The target is an REase AHJR-like domain-containing protein from Streptomyces, of which the sequence here may be a single domain. Its site is a largely helical surface with an adjoining loop, mixing charged and hydrophobic side chains.

Target sequence: MAWQNAMMSALRERAERLPPGWKMYTGVVGGEHLPEGFASGIREEFDAVAVGPDGGIIFEVVQQKSANSQAKIARIERIRKRLHRLSGWGVEVIVVPQASRLAQGGEIENRLQAVSELVESGESSGNREFLRAAFVLAFSVLEWTLARHFKDVPEGRPLNVRQMAEKMVSEGILSEDVYREIRELQAVRSEIVHGLSVTATIDGDTVRHIMQVAETVNAELSRVQT

Starting nanobody: QVQLVESGGGLVQAGGSLKVSCAASGRISGGYPLAWFRQAPGKEREFVSGITGSGKTEYADSVKGRFTISRDNTKNTVSLQMDSLKPEDTAVYYCAAGFPFRRNRDEPETYDYWGQGTQVTVSS

The predicted pose of the binder on its target:
């Protein structure tokens, strides 16, 4: 099916950026690969779970048109609350764009449209979980933008966001200012994903800032690709 | 690069009015919080006023009701209208820009970009 293929493609893309020693499992049922305390009584199926030496990430893959669903956001919040007792565990939302939007412009514009819709919903409703979801989604667009430069990642050693940004600075593609912004945003994302107390301000301005950083990285990549 | 350039400073009599402006260039957009700080000789920089990308304003207690901050995102500028000026308002006024996720926006350490400053002198 077209949706299942799109979901699996997105998960494969994300898996390529997992740290060393992590492994992704898809179609997780009955608590497979999850910590014993989390899995008790669980009958839900998760789209994917990545497990590493010190923790894991539950992945929820959603269609762009469903990203504003109250039910989807509430589910993510329930998972996050259940994980907050588990050191090193978190939840990450992957939004898959509609195919027609991918065909109508630059890929970054299509990916950022879903972010904009979540921000609008979060601001209109006052629901801070919409804004947190929008932040994580915007960060995934930034990750995707960086990763395009490293499509031929060295075998057995995928780069994380920090390493990608460092290499782009050393190559003269990104400024030190943009690198610092990416590092700060990465720290904020970690607070949200891992369920600890979030010390940063997560509002529409913060999400729009990540969107602007992603656009900046995209523009810098376009400038040097000749 | 990001640049902030202040203008509009000068000499004014106590009780008078003055408007300072700051033009932002580079990657600064309507999403960055902007602020005014001031520094009198021999004193530390102090927060005067700030405005978020969404238009929320904040003022130091010493200037509330006298100063008005505004931004124009089409011109990428922030302005500070200063009314009922007092000699103690004499200072170099600095424009600053920071990231929207930072807290404690009345602290100069939370701002990443600064202008060169413009002198405001209020004579008695």
């Amino acid at each position: 099916m077209a949706w299942q293929n799109a979901m699996m493609s997105a998960l494969r893309e994300r898996a390529e950026r997992l740290p060393p020693g992590w492994k992704m499992y898809t179609g997780v049922v009955g608590g497979e690969h999850l910590p014993e305390g989390f899995a008790s009584g669980i009958r839900e199926e998760f789209d994917a779970v990545a497990v590493g030496p010190d923790g894991g990430i539950i992945f929820e893959v959603v269609q762009q048109k469903s990203a504003n669903s109250q039910a989807k956001i509430a589910r993510i919040e329930r998972i996050r609350k259940r994980l907050h007792r588990l050191s090193g565990w978190g939840v990450e939302v992957i939004v898959v764009p509609q195919a027609s939007r991918l065909a109508q412009g630059g890929e970054i514009e299509n990916r950022l449209q879903a972010v904009s819709e979540l921000v609008e919903s979060g601001e209109s409703s006052g629901n801070r979980e919409f804004l947190r979801a929008a932040f994580v989604l915007a960060f995934s667009v930034l990750e995707w933008t960086l990763a395009r430069h490293f499509k031929d990642v060295p075998e057995g050693r995928p780069l994380n966001v920090r390493q990608m940004a460092e290499k782009m600075v050393s190559e003269g593609i990104l400024s030190e200012d943009v690198y610092r912004e990416i590092r700060e945003l990465q720290a904020v994302r970690s607070e949200i994903v891992h369920g600890l107390s979030v010390t940063a301000t997560i509002d529409g301005d913060t999400v729009r800032h990540i969107m602007q950083v992603a656009e900046t990285v995209n523009a810098e990549l376009s400038r040097v690709q000749t | 690069q990001v640049q902030l350039v202040e203008s509009g400073g000068g000499l004014v009599q106590a009780g008078g009015s003055l408007k300072v402006s700051c033009a932002a260039s580079g990657r600064i957009s309507g999403g960055y919080p902007l602020a005014w700080f001031r520094q009198a000789p021999g004193k530390e920089r102090e927060f005067v006023s700030g405005i978020t990308g969404s238009g929320k304003t904040e003022y130091a207690d010493s200037v509330k009701g006298r100063f008005t901050i505004s931004r124009d995102n089409t011109k990428n500028t922030v302005s500070l209208q200063m009314d009922s000026l007092k000699p103690e308002d004499t200072a170099v006024y600095y424009c600053a820009a920071g990231f929207p996720f930072r807290r404690n926006r009345d602290e100069p350490e939370t701002y990443d970009y600064w202008g060169q400053g413009t002198q405001v002198t209020v004579s008695s």

Residues are numbered sequentially along each chain, without an antibody numbering scheme. All structures and binding effects described here are computed, and none is measured.

The starting nanobody is the first working design. Its CDR1 meets target Glu181, His209 and Gln212, and its CDR2 hydrogen-bonds to target Asp205. In CDR3, Pro100 lies against target Asp205, Thr206 and His209, while Phe101 covers target Leu185 and Val188.

## Variant 1

The binder receives phenylalanine in place of Tyr32, tyrosine in place of Asp112 and phenylalanine in place of Tyr113. Tyr32 hydrogen-bonds to target Glu181 and rests against His209, Asp112 forms a salt bridge with target Arg180, and Tyr113 grazes Arg180 and Glu181. Predicted binding is sharply reduced, and no reliable pose emerges. Losing the charge pair may contribute, but the three effects cannot be separated.

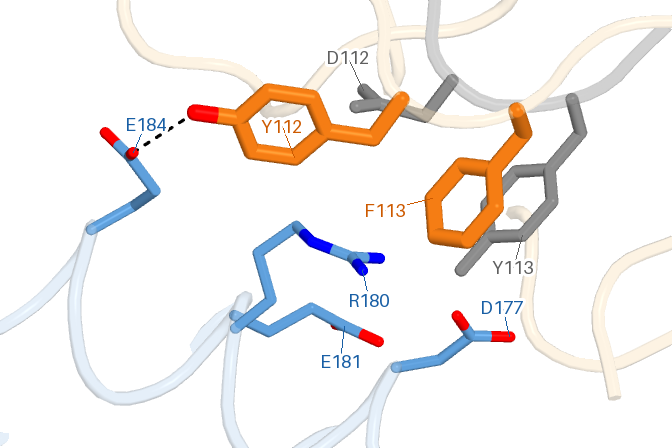
Tyrosine in place of Asp112 and phenylalanine in place of Tyr113 near target Arg180 and Glu181, with old side chains gray, new ones orange and target residues blue. Dashes in these pictures mark polar contacts in a single prediction; the text follows the consensus of the predictions, so the two can differ.

## Variant 2

Glutamine stands in place of CDR3 Arg103, which touches target Thr199 and hydrogen-bonds to its backbone. The replacement is predicted to be neutral and is not retained. Glutamine preserves the hydrogen bond, suggesting that positive charge is dispensable here.

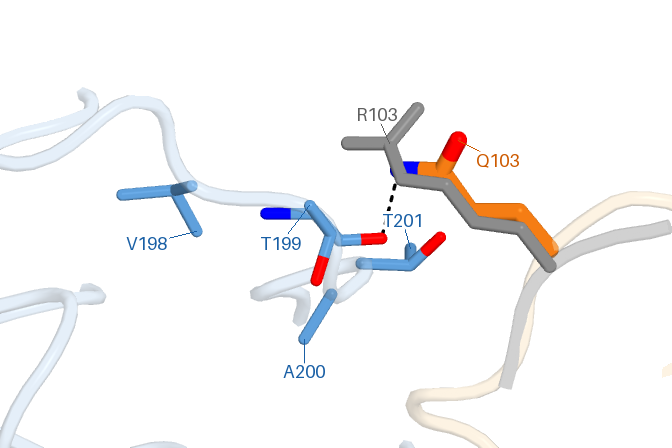
Glutamine in place of Arg103 beside target Thr199.

## Variant 3

Arginine is introduced in place of CDR1 Ile28, which has no lasting target contact. Predicted binding is essentially unchanged, and isoleucine stays. Arg28 pairs with target Glu181 and touches Gln212, but binder Arg27 switches from Glu181 to Glu220, and Tyr32 loses its hydrogen bond. The gains and losses probably cancel.

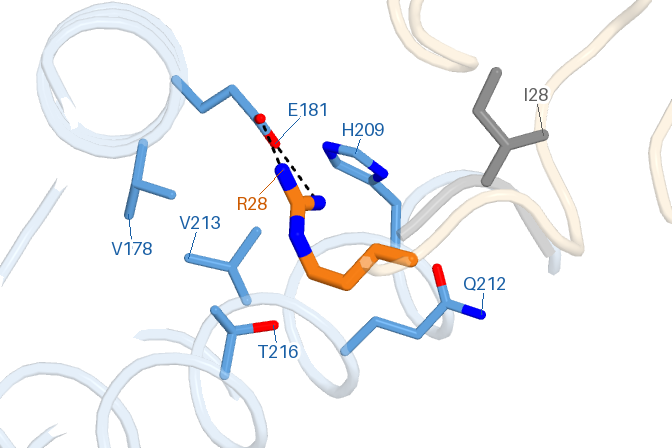
Arginine in place of Ile28 near target Glu181 and Gln212.

## Variant 4

This variant combines leucine in place of Tyr32, proline in place of Arg103 and asparagine in place of Asp106. Tyr32 contacts target Glu181 and His209, Arg103 contacts target Thr199, and Asp106 has no steady partner. The modelled interface improves greatly, and this becomes the working design.

The new side chains make little contact themselves. However, binder Ile28 now settles against target Gln212 and Val213, and Ser54 gains a hydrogen bond to target Asp205, while Phe101 loses packing against target Val188 and Thr206. Proline may stiffen CDR3 and leucine may let CDR1 reseat, though no single replacement can be credited.

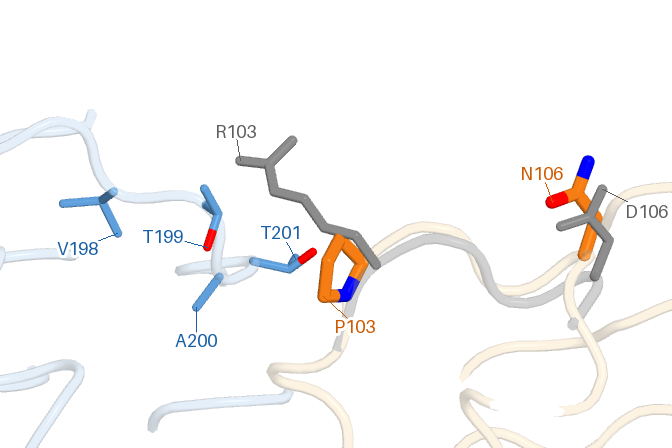
Proline in place of Arg103 and asparagine in place of Asp106, with target residues Val198 to Thr201.

## Variant 5

Serine in place of Gly30 accompanies glycine in place of Pro103 and tyrosine in place of Asn106. Gly30 brushes target Gln212, Pro103 brushes target Thr199 and Thr201, and Asn106 has no steady contact. The combination is predicted to be strongly deleterious and is dropped. No dependable pose is found. Glycine may loosen CDR3, although either other replacement could be responsible.

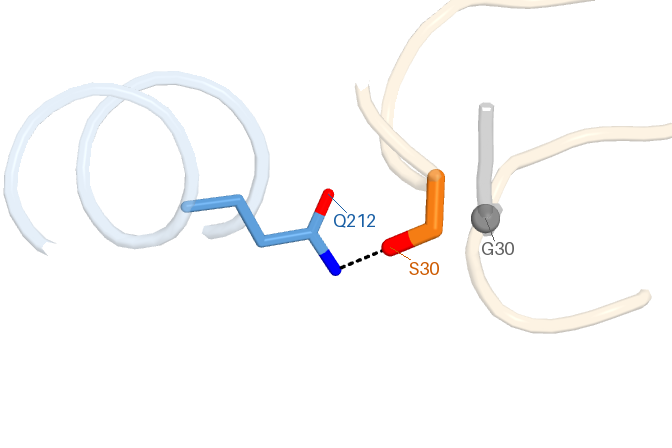
Serine in place of Gly30 near target Gln212.

## Variant 6

Histidine is placed in the binder in place of Pro103, which lightly touches the target loop. This variant is predicted to bind much more weakly. His103 hydrogen-bonds to the backbone of target Thr199, Ala200 and Thr201, yet binder Ile28 loses its packing against target Gln212 and Val213, and Pro100 loses its backbone hydrogen bond to target Thr206. The local gain apparently costs a better fit elsewhere.

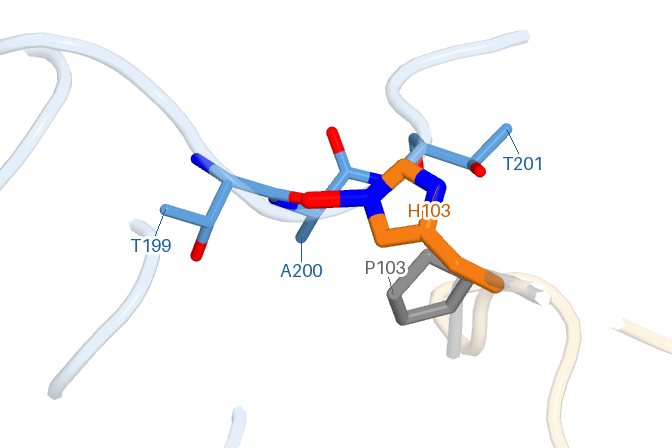
Histidine in place of Pro103 beside target Thr199, Ala200 and Thr201.

## Variant 7

The only replacement is tyrosine in place of CDR3 Arg105, which grazes target Thr201. The modelled interface deteriorates severely, leaving the pose uncertain. Such a slight contact does not explain the loss, so arginine may instead support the loop's shape.

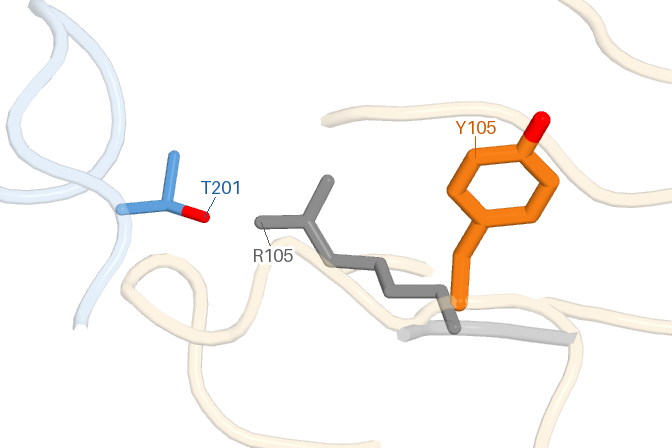
Tyrosine in place of Arg105 near target Thr201, overlaid on the working design's pose.

## Variant 8

Here the binder has lysine in place of Leu32, asparagine in place of Ser54 and methionine in place of Phe101. Leu32 skims target His209, Ser54 hydrogen-bonds to target Asp205, and Phe101 lies against target Glu181, Glu184 and Leu185. Predicted binding is reduced, so the working design stands.

Lys32 forms a salt bridge with Glu181, and Met101 reaches target Val188 and His209. However, Asn54 keeps only the backbone hydrogen bond to Asp205, and the same Ile28 and Pro100 contacts vanish as in variant 6. These losses plausibly outweigh the new charge pair.

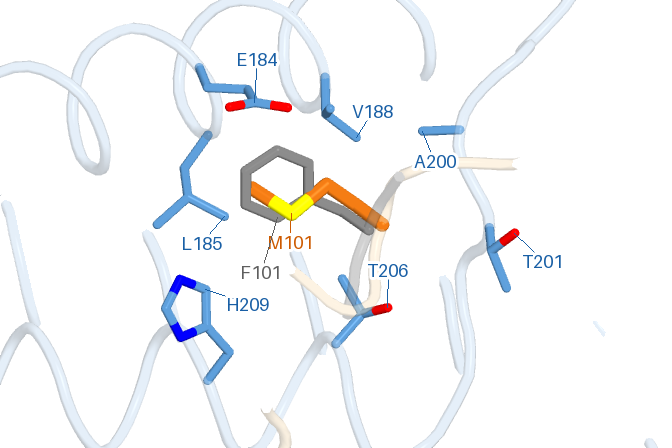
Methionine in place of Phe101 among target Glu184, Leu185, Val188 and His209.

## Variant 9

Arginine in place of Ile28 returns, with glutamine in place of Arg102. Ile28 now contacts target His209, Gln212, Val213 and Thr216, while Arg102 forms a salt bridge with target Glu184 close to the like-charged Arg180. The pair is predicted to be very harmful, and the pose becomes unreliable. The missing salt bridge may matter, as may a long charged side chain where isoleucine now fits.

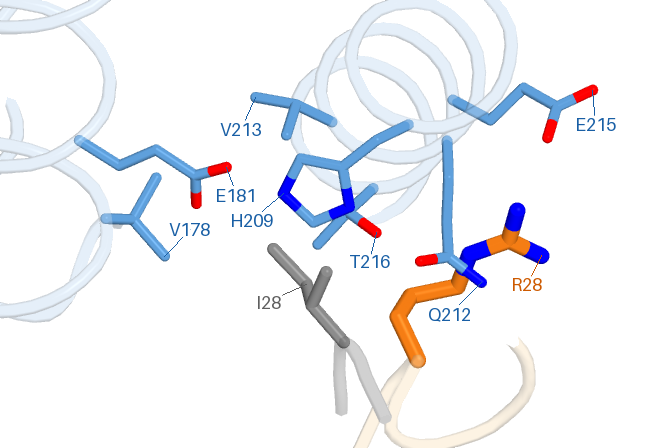
Arginine in place of Ile28 near target Gln212, Val213 and Thr216, overlaid on the working design's pose.

## Variant 10

The binder takes leucine in place of Gly30 and threonine in place of Arg105, residues that only brush target Gln212 and Thr201, respectively. Predicted binding falls steeply, with no trustworthy pose. Both positions also change in earlier unfavorable variants, so loop geometry may be involved, but the contacts offer no explanation.

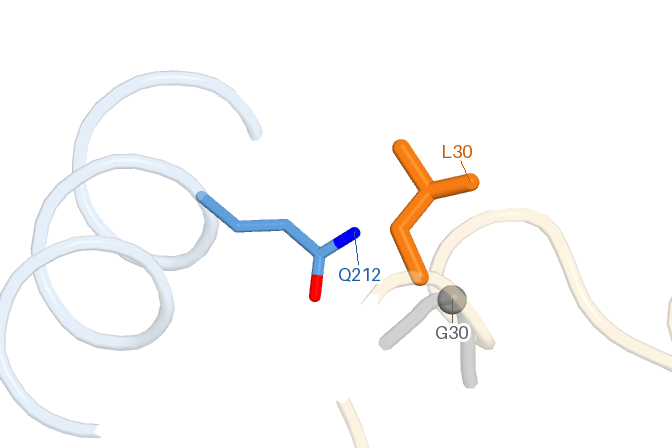
Leucine in place of Gly30 near target Gln212, overlaid on the working design's pose.

## Variant 11

Leucine sits in place of CDR3 Phe99, whose ring rests against target Glu181 and His209. The replacement is predicted to be beneficial and enters the working design. Leu99 retains only the Glu181 contact, so added contacts do not account for the gain. A smaller side chain may fit more comfortably.

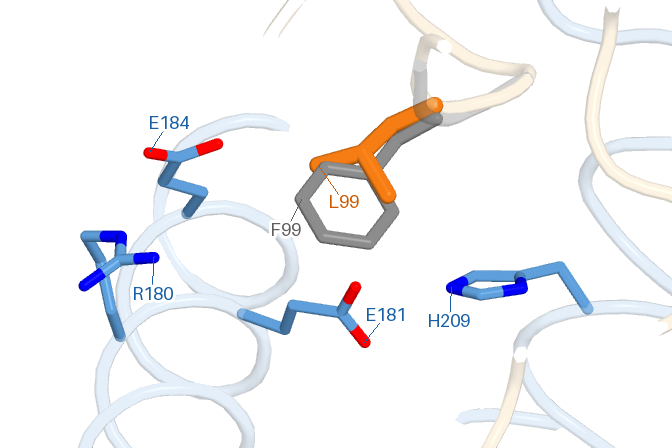
Leucine in place of Phe99 near target Glu181 and His209.

## Variant 12

Alanine is tested in place of Pro103, still at the fringe of target Thr199 and Thr201. The modelled interface deteriorates, and proline is kept. Ala103 makes no persistent contact, and binder Pro100 again loses its hydrogen bond to target Thr206. Because both small alanine and bulky histidine have this effect, proline's backbone constraint probably matters more than its size.

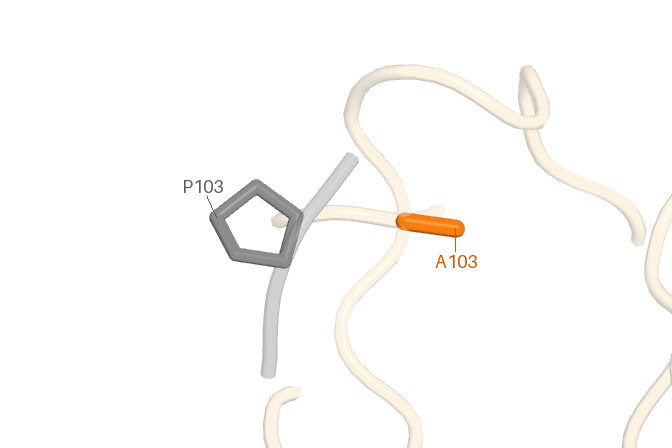
Alanine in place of Pro103, with the earlier binder overlaid on the new pose and no target residue close enough to draw.

## Variant 13

Threonine in place of Ile28 is paired with tryptophan in place of Phe101. Ile28 touches target Gln212 and Val213, while Phe101 lies against target Glu184 and Leu185 and makes backbone hydrogen bonds to Thr201 and Thr206. The variant is predicted to bind more tightly and becomes the working design.

Thr28 keeps the Val213 contact and hydrogen-bonds to target Glu181. Trp101 extends its packing to target Glu181, Thr206 and His209 and hydrogen-bonds to Glu184, retaining the Thr201 backbone bond but not the one to Thr206. Binder Tyr113 gains a hydrogen bond to target Arg180, while Gln1 loses one to target Asp177. Both new residues combine a nonpolar surface with a hydrogen-bond donor, which likely suits this mixed site, though their contributions are not isolated.

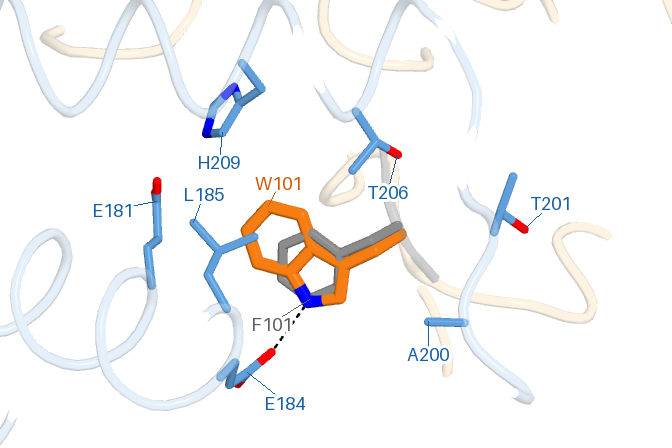
Tryptophan in place of Phe101 among target Glu181, Glu184, Leu185, Thr206 and His209.

## Variant 14

Leucine in place of CDR2 Gly53 comes with tyrosine in place of Leu99. The Gly53 backbone hydrogen-bonds to target Asp205, and Leu99 touches target Glu181. The replacements are predicted to be highly deleterious and are discarded. No credible pose results. Added bulk at either position could crowd the interface.

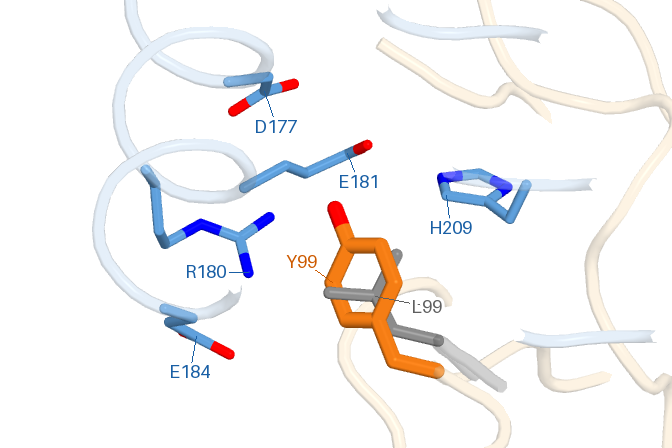
Tyrosine in place of Leu99 near target Glu181 and His209, overlaid on the working design's pose.

## The resulting design

The best design is variant 13, carrying Thr28, Leu32, Leu99, Trp101, Pro103 and Asn106. Its modelled interface is confident and much improved over the start.

Final sequence: QVQLVESGGGLVQAGGSLKVSCAASGRTSGGLPLAWFRQAPGKEREFVSGITGSGKTEYADSVKGRFTISRDNTKNTVSLQMDSLKPEDTAVYYCAAGLPWRPNRNEPETYDYWGQGTQVTVSS

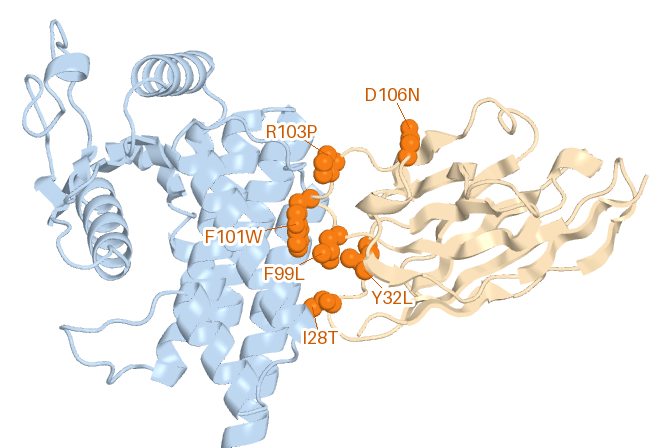
The final complex, with the target pale blue, the binder pale orange and side chains differing from the start as orange spheres.

The predictions favor an interface centered on CDR3: leucine rather than an aromatic at 99, Pro100 against target Asp205, Thr206 and His209, a large hydrogen-bonding aromatic at 101 over target Glu184 and Leu185, and proline at 103. Around this core, the favored design pairs binder Arg27, Arg102 and Asp112 with target Glu220, Glu184 and Arg180, respectively. It also places a small hydroxyl-bearing residue at 28 between target Glu181 and Val213, and keeps Gly53 and Ser54 against target Asp205.

The predictions argue against replacing Pro103 or Arg105 and, on the weaker evidence of combined replacements, against enlarging Gly30 or Gly53 or neutralizing Arg102 or Asp112. Extra salt bridges and hydrogen bonds are not expected to help when they displace contacts elsewhere.